# Reading a nanobody's grip on an SNase-like nuclease

## The two chains and the site

The target is an SNase-like nuclease from Rhodobacterales, and the sequence shown may be one domain of it. The binder is a nanobody of 117 residues. Residues are counted straight along each chain, not by an antibody scheme.

Target sequence: MVKNCFIIGGRHVRNLVIVLLMGWAPIAAAEDHADNPYERYTAEVIRIIDGDTLEVRVELWPGLTASYSVRVRGIDAPERRGADCEEERAWGEEARQRAERLYDPESLVRLQNVEYDVYSGRVVADVLRWRSDRWLSFADEMIERGMAVEWYPDQDNILWCDLAQATI

Starting binder sequence: QVQLVESGGGLVQAGGSLRLSCAASGINFGLYAMAWYRQDPGKQRALVARIIGESVTVYDDSVKGRFTISRDNAKNTVHLQMNSLKPEDTAVYYCNARSIRNGRQYWGQGTQVTVSS

Here is the predicted structure of the unmutated complex.
Amino acid sequence: MVKNCFIIGGRHVRNLVIVLLMGWAPIAAAEDHADNPYERYTAEVIRIIDGDTLEVRVELWPGLTASYSVRVRGIDAPERRGADCEEERAWGEEARQRAERLYDPESLVRLQNVEYDVYSGRVVADVLRWRSDRWLSFADEMIERGMAVEWYPDQDNILWCDLAQATI
Amino acid sequence: QVQLVESGGGLVQAGGSLRLSCAASGINFGLYAMAWYRQDPGKQRALVARIIGESVTVYDDSVKGRFTISRDNAKNTVHLQMNSLKPEDTAVYYCNARSIRNGRQYWGQGTQVTVSS
């Protein structure tokens, strides 16, 4: 049994050809296809709206710019406006200020996996910044600092006031 | 394994001060709301102070203006500065950590504070 080995035998090319063809196609085609030009944008931060939302400017073409409200994918942050309690409002303002220190106005970010959210009229995306030798994730940085939690639209809403005011 | 270790309790005269400390290990400290609770004999634990995020604080009305909660995320510690102590402040004080991700709690073993007249 030599299937657990990729031994190449010329006399049995028919069997090896079948195995090689099956092994070739899936592996050779499994490259990262994130290089779609509509999957990545460079944007300039205009302002941080709150801990999971920012306004950016994108140059779509030389001399053609657009502004977006970007909802950062995969997190939820405490609300500033419309907070249900003072603790949530204060926490939300702290989250906004932390995000602004990391992603200050006029700095550049990368938007990835950009999707239009018809309900809010906003863009949903991954937001990244370059630092030194690697890309850092807005979502990860906010989670690591306790300013947001992982969250997706198919999950229950985060009850920030319950987290802030929790008793036994 | 998560550990919260309190220190700084003891006996003090009314009007005096104490500083409680809680050292945390086994958690990612920045992802936890930190708090001090007190327990009187025969009663349930009651919140004294909580610190959320970097600086958002909540106090029981009976300690506002006298107690100050603070945290040092670099040292994984939370503190309760207790000033103008009264005999009514006598209790066992517990450090509490609550995950902001899932609400899971951890407790220290408690430290006795006794305020004499």

Structures and outcomes here are all computed, not measured: any effect on binding is a model's prediction, and whether any design really binds is unknown.

The site combines target helices, including Glu87, Ala90, Trp91, Glu94, Arg98 and Ala164, with loops around Gly146 to Glu150 and Ala166 to Ile168. The starting binder meets it mostly through CDR2 and CDR3. Its Ile52 and Ile100 lie against the target's Trp91, its Glu54 forms a salt bridge with the target's Arg98, and its Ser55 hydrogen-bonds to the target's Glu94. The starting design is the first baseline; each mutant is compared with the baseline of the moment.

## CDR1 and the first part of CDR2

Is predicted binding to the target enhanced by the mutant with glutamine in place of Leu31 and glutamate in place of Arg50?

Result: No, it is predicted to be greatly diminished, so the baseline stays. In the baseline, the binder's Leu31 rests on the target's Glu144, and its Arg50 side chain hydrogen-bonds to the backbone of the target's Ala166. The mutant has no trustworthy modelled placement. Reversing the charge at position 50 is a plausible cause, but the two mutations are not separated.

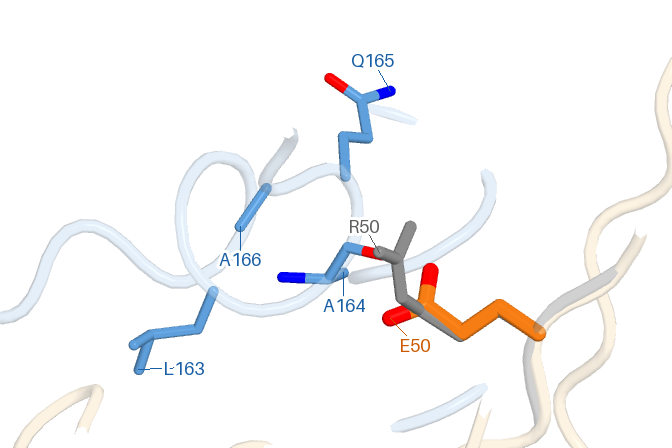
Glutamate in place of the binder's Arg50, laid onto the earlier design's pose, with the old side chain gray, the new one orange and the target's Leu163, Ala164, Gln165 and Ala166 blue. Only one of the repeated predictions is pictured each time, with dashes for its possible hydrogen bonds; the discussion ignores those that don't recur across predictions.

## CDR2 and CDR3 together

Does the mutant with serine in place of Ile52 and isoleucine in place of Arg101 show enhanced predicted affinity over the baseline?

Result: No, the prediction is much lower affinity, and the baseline stays. The binder's Ile52 packs against the target's Trp91 and Ala164, while its Arg101 only lightly touches the target's Ile143 and Val149. Serine is smaller and more polar than isoleucine, so it probably fills that greasy contact poorly. The share owed to position 101 is unknown.

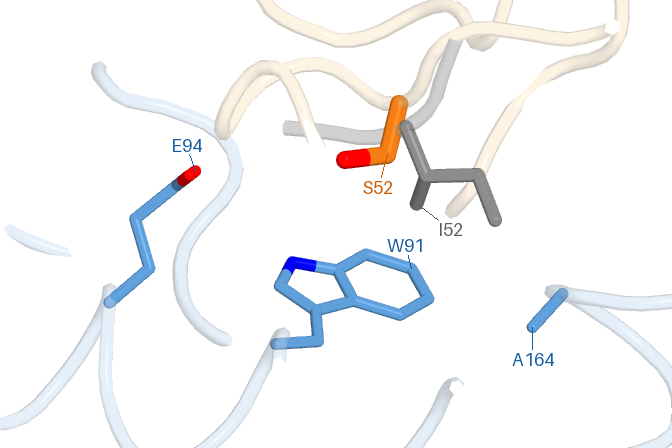
Serine in place of the binder's Ile52, laid onto the earlier design's pose, near the target's Trp91, Glu94 and Ala164.

Rate tyrosine in place of Val58 as positive, negative or null for predicted affinity.

Result: Negative, most likely, and strongly so; the baseline stays. The binder's Val58 makes a compact contact with the target's Glu87. Tyrosine is much larger, and the likeliest reading is that this spot has no room for it. The model finds no reliable pose, so the new contacts cannot be read.

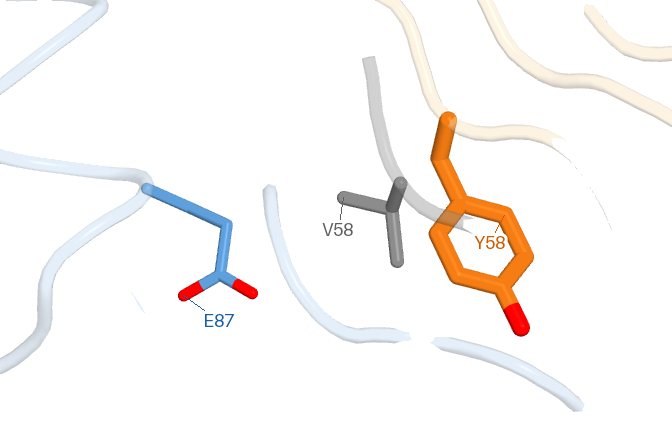
Tyrosine in place of the binder's Val58, beside the target's Glu87.

Claim: the mutant with aspartate in place of Glu54 and leucine in place of Arg98 and the baseline are predicted to bind the target about equally. True or false?

Result: False; the mutant is predicted to bind far worse, and the baseline stays. The binder's Glu54 forms a salt bridge with the target's Arg98, packs on Glu94 and Met147, and hydrogen-bonds to Glu94 through its own backbone. The binder's Arg98, a different residue from the target's, packs on the target's Ala166. Aspartate keeps the charge but is shorter, so it may not reach as well; the loss of the binder's arginine could matter just as much.

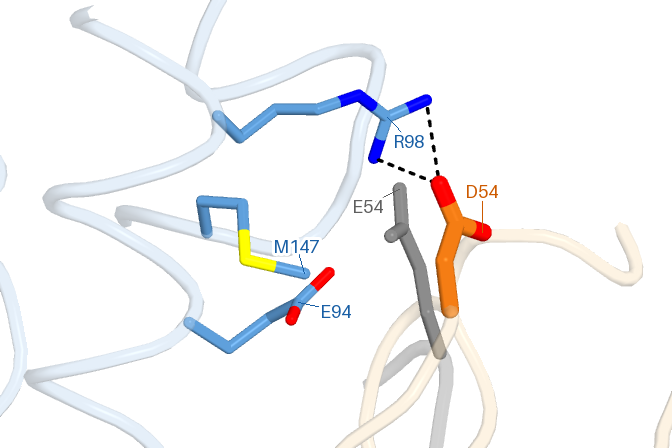
Aspartate in place of the binder's Glu54, near the target's Glu94, Arg98 and Met147.

Honestly, is the mutant with valine in place of Ile52 and lysine in place of Arg101 bad news for predicted binding?

Result: No, good news: predicted binding rises, and this mutant becomes the baseline. Valine keeps the contacts with the target's Trp91 and Ala164. Lysine gains a modelled salt bridge with the target's Glu150, a pairing of opposite charges that probably helps. Elsewhere, the binder's Tyr37 gains contacts with the target's Thr167, and its Arg98 no longer packs on Ala166. The two mutations share the credit.

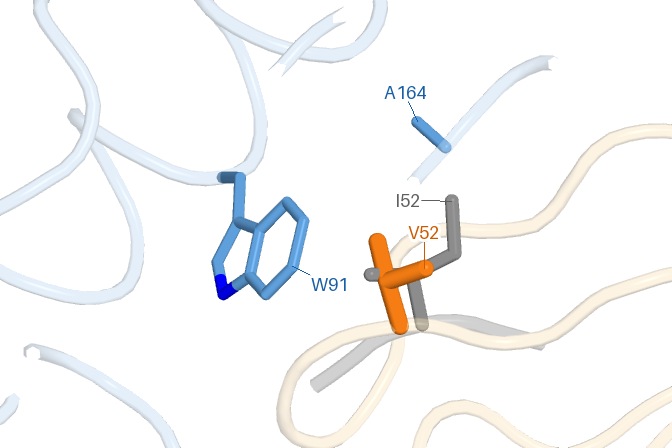
Valine in place of the binder's Ile52, near the target's Trp91 and Ala164.

## The middle of CDR2

Is the mutant with histidine in place of Gly53 a poorer predicted binder of the target than the baseline?

Result: Yes, a much poorer one by prediction, so the baseline stays. The binder's Gly53 sits close to the target's Trp91, Glu94, Gly146 and Met147, touching them only lightly. Glycine has no side chain, and histidine probably brings more bulk than this spot accepts.

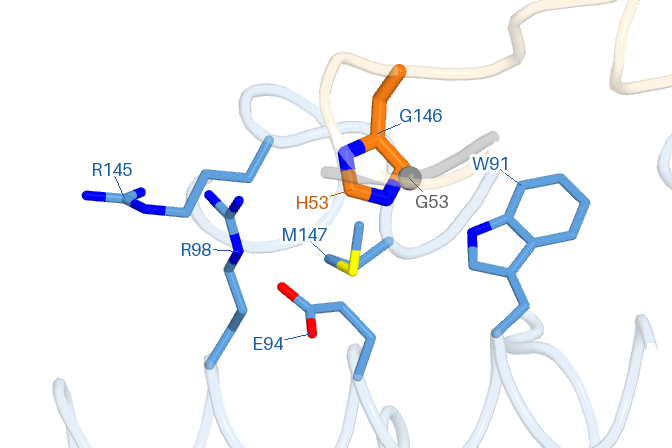
Histidine in place of the binder's Gly53, near the target's Trp91, Glu94, Arg98, Arg145, Gly146 and Met147.

Is predicted binding to the target enhanced by the mutant with tyrosine in place of Val56?

Result: No, it is sharply diminished in the prediction, and the baseline stays. The binder's Val56 packs against the target's Glu87, Ala90 and Trp91. An aromatic residue might seem a natural partner for Trp91, but tyrosine is far bulkier than valine, and size is the likelier problem.

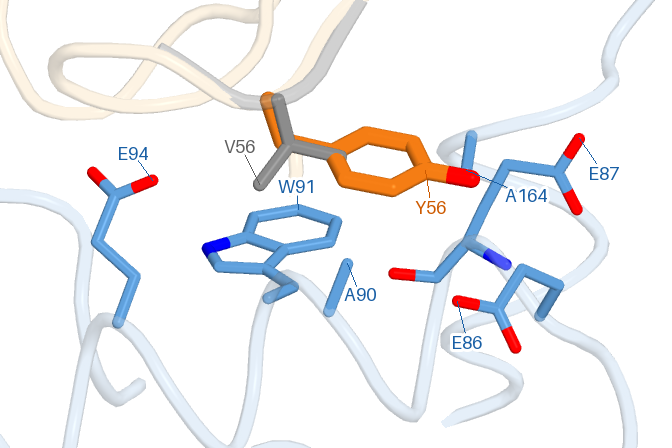
Tyrosine in place of the binder's Val56, laid onto the earlier design's pose, near the target's Glu87, Ala90, Trp91 and Glu94.

Does the mutant with proline in place of Ser55 and glutamate in place of Val56 show enhanced predicted affinity over the baseline?

Result: No, predicted affinity falls steeply, and the baseline stays. The binder's Ser55 hydrogen-bonds to the target's Glu94 through both backbone and side chain, and proline has no hydroxyl to keep the side-chain bond. Glutamate also puts a negative charge near the target's Glu87. Either mutation could be responsible.

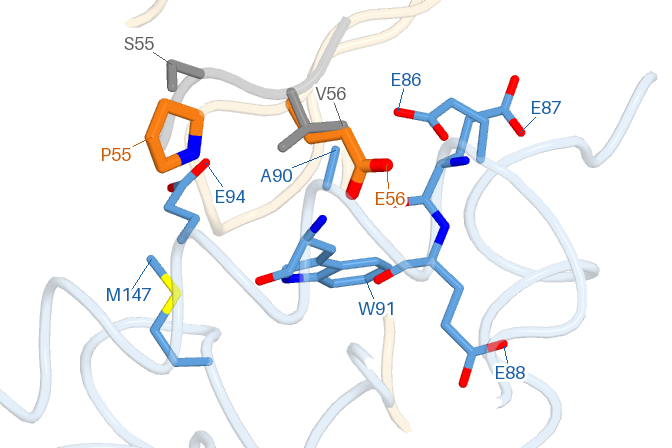
Proline in place of the binder's Ser55 and glutamate in place of its Val56, laid onto the earlier design's pose, near the target's Glu87, Ala90, Trp91 and Glu94.

Rate the mutant with arginine in place of Ser55 and glutamate in place of Arg98 as positive, negative or null for predicted affinity.

Result: Negative, most likely, by a wide margin; the baseline stays. Arginine at position 55 has the opposite charge to the target's Glu94, yet that does not rescue the mutant. The binder's Arg98 side chain hydrogen-bonds to the backbone of the target's Ile168, and glutamate reverses its charge. That reversal may be costly, as may the bulk at position 55; the pair cannot be untangled.

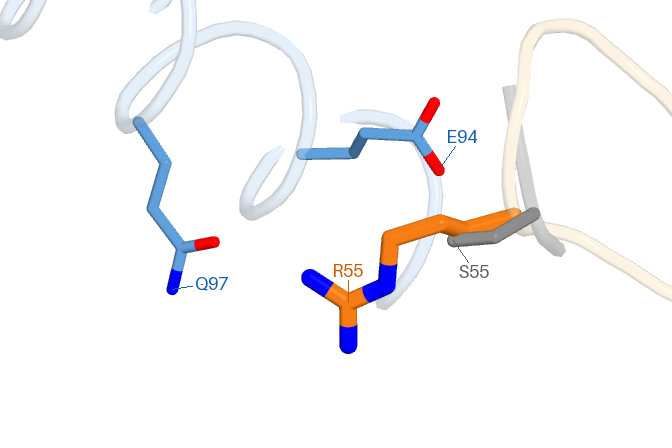
Arginine in place of the binder's Ser55, laid onto the earlier design's pose, near the target's Glu94 and Gln97.

## The CDR3 loop

Claim: the mutant with leucine in place of Ile100 and the baseline are predicted to bind the target about equally. True or false?

Result: False; the mutant is predicted to bind better, and it becomes the baseline. The binder's Ile100 packs against the target's Trp91, Gly146, Val149 and Trp160; Leu100 keeps only the first two. Both side chains are greasy and equal in size, differing in shape. The listed contacts do not explain the gain.

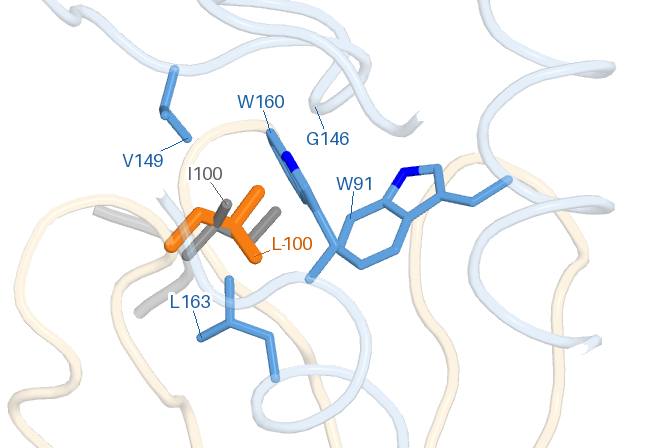
Leucine in place of the binder's Ile100, near the target's Trp91, Gly146, Val149, Trp160 and Leu163.

Honestly, is the mutant with leucine in place of Arg98 and valine in place of Arg104 bad news for predicted binding?

Result: Yes, predicted binding suffers badly, and the baseline stays. The binder's Arg98 side chain hydrogen-bonds to the backbone of the target's Ile168, which leucine cannot do. The binder's Arg104 has no steady contact with the target, so the loss at position 98 is the likelier cause, though not a proven one.

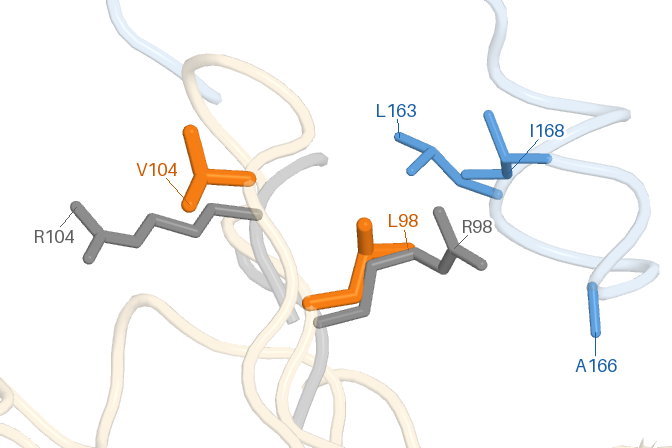
Leucine in place of the binder's Arg98 and valine in place of its Arg104, near the target's Leu163, Ala166 and Ile168.

## CDR1 and CDR2 revisited

Is the mutant with threonine in place of Leu31 and serine in place of Arg50 a poorer predicted binder of the target than the baseline?

Result: No, it is a better binder by prediction, and it becomes the baseline. Thr31 keeps the contact with the target's Ile143 and adds Glu144. Arg50 hydrogen-bonds to the backbone of the target's Ala166; Ser50 instead bonds to the backbone of Ala164. The binder's Leu47, Val58 and Leu100 gain contacts with the target's Ala166, Gln165 and Leu163, while its Tyr37 stops packing on Thr167. A smaller residue at position 50 may allow a closer fit, but the mutations arrive together.

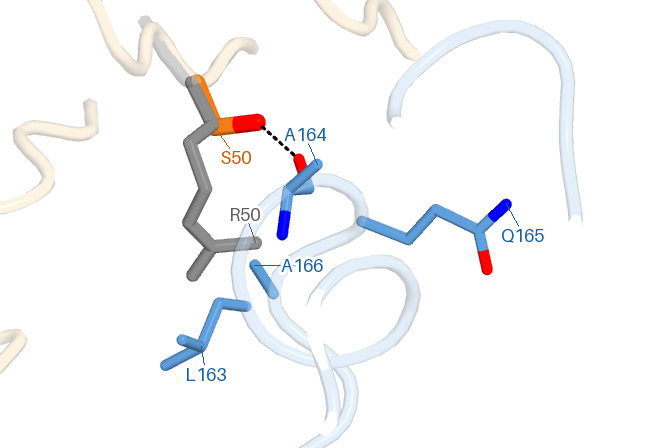
Serine in place of the binder's Arg50, near the target's Leu163, Ala164, Gln165 and Ala166.

## Along CDR2, with CDR3 alongside

Is predicted binding to the target enhanced by the mutant with methionine in place of Glu54?

Result: No, it is greatly diminished by prediction, and the baseline stays. The binder's Glu54 now forms salt bridges with both Arg98 and Arg101 of the target. Methionine is uncharged and cannot form them, which probably accounts for much of the loss.

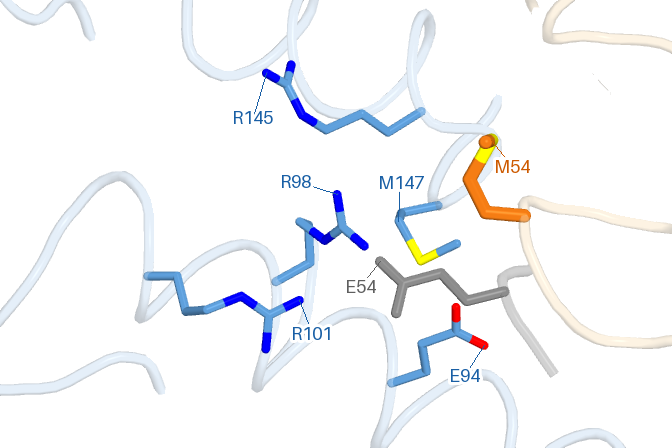
Methionine in place of the binder's Glu54, near the target's Glu94, Arg98, Arg101, Arg145 and Met147.

Does the mutant with lysine in place of Glu54 show enhanced predicted affinity over the baseline?

Result: No, predicted affinity is far lower, and the baseline stays. Lysine could in principle suit the target's nearby Glu94, but it sets a positive charge beside the target's Arg98 and Arg101. Repulsion there probably outweighs any gain.

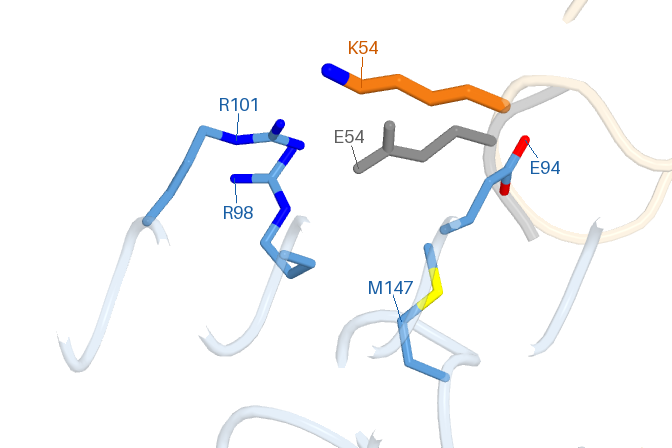
Lysine in place of the binder's Glu54, laid onto the earlier design's pose, near the target's Glu94, Arg98, Arg101 and Met147.

Rate valine in place of Ser55 as positive, negative or null for predicted affinity.

Result: Negative, most likely, and by a large amount; the baseline stays. Here the model does show contacts. Val55 still packs on the target's Glu94, but both hydrogen bonds to it are gone. The binder's Glu54 also loses its salt bridge with the target's Arg101, and its Val58 loses Gln165. Valine has no hydroxyl, so lost polar contact is the likely root.

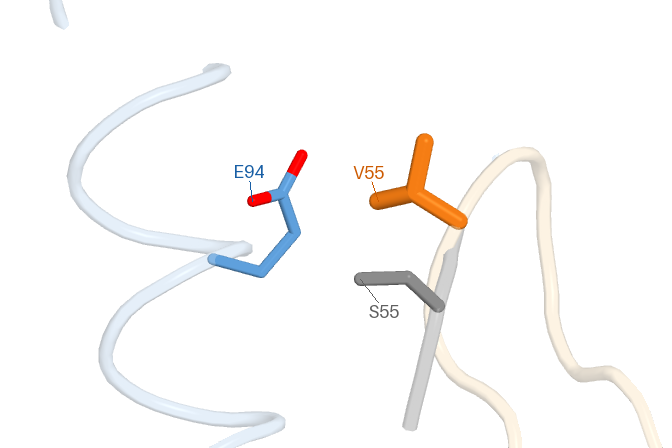
Valine in place of the binder's Ser55, beside the target's Glu94.

Claim: the mutant with arginine in place of Val58 and leucine in place of Arg98 and the baseline are predicted to bind the target about equally. True or false?

Result: False; the mutant is predicted to bind much worse, and the baseline stays. The binder's Val58 packs on the target's Glu87 and Gln165. Arginine's charge is opposite to that of Glu87, but its size may not fit. Leucine at position 98 again gives up the hydrogen bond to the backbone of the target's Ile168, so the blame stays shared.

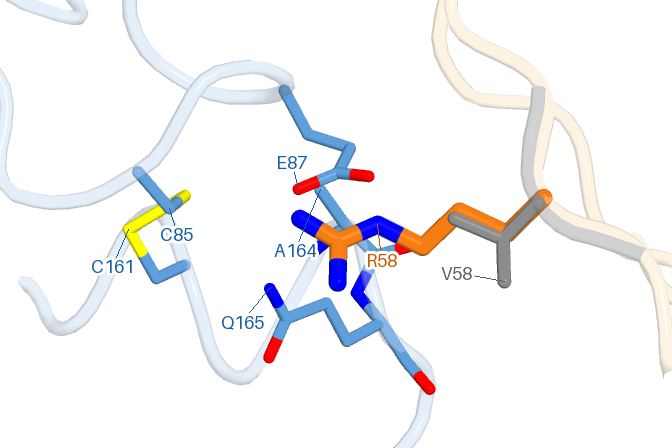
Arginine in place of the binder's Val58, laid onto the earlier design's pose, near the target's Glu87, Ala164 and Gln165.

Honestly, is alanine in place of Ser50 bad news for predicted binding?

Result: Yes, predicted binding drops heavily, and the baseline stays. The binder's Ser50 side chain hydrogen-bonds to the backbone of the target's Ala164. Alanine is similar in size but has no hydroxyl, so the missing hydrogen bond is the likely reason.

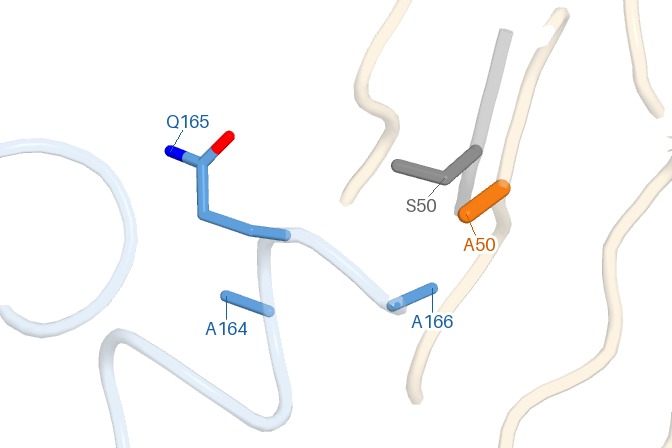
Alanine in place of the binder's Ser50, near the target's Ala164, Gln165 and Ala166.

## The best design

The best design carries Thr31, Ser50, Val52, Leu100 and Lys101, and is predicted to bind far better than the start.

Final binder sequence: QVQLVESGGGLVQAGGSLRLSCAASGINFGTYAMAWYRQDPGKQRALVASIVGESVTVYDDSVKGRFTISRDNAKNTVHLQMNSLKPEDTAVYYCNARSLKNGRQYWGQGTQVTVSS

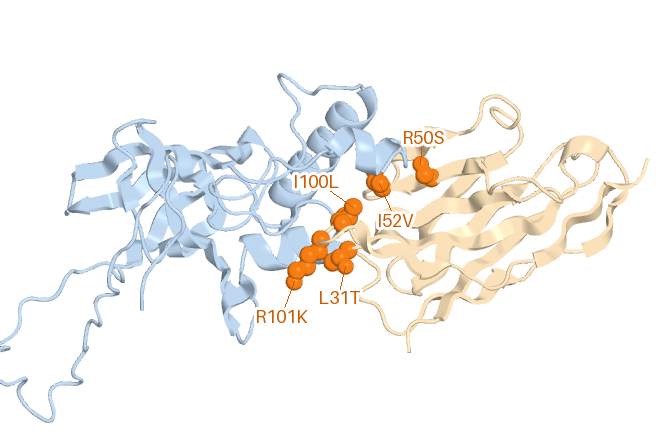
The whole final complex, with the target pale blue, the binder pale orange and the side chains that differ from the start shown as orange spheres.

## What this target wants from a binder

The predictions favor a compact, partly greasy CDR2 with polar groups at exact places. Position 52 suits isoleucine or valine against the target's Trp91 and Ala164. Positions 56 and 58 favor valine; tyrosine fails at each on its own. Position 53 favors glycine over histidine.

Polar needs are just as specific. Position 54 favors glutamate, facing the target's Arg98 and Arg101: methionine and lysine each fail alone, and aspartate fails in a pair. Position 55 favors serine beside Glu94, since valine alone loses its hydrogen bonds. Position 50 favors a side chain that can hydrogen-bond to the target's backbone. Serine does so in the best design, and alanine fails.

In CDR3, leucine is favored over isoleucine at position 100, for reasons the contacts leave open. Lysine at 101 can pair with the target's Glu150, and arginine at 98 can bond to the backbone of Ile168. Support for both is less direct, because every mutation there came with another. The same doubt covers threonine at 31.

What to avoid, on these predictions, is bulk in the middle of CDR2, loss of the negative charge at 54, and loss of the hydroxyls at 50 and 55. An opposite charge nearby is not enough by itself; the side chain must also fit.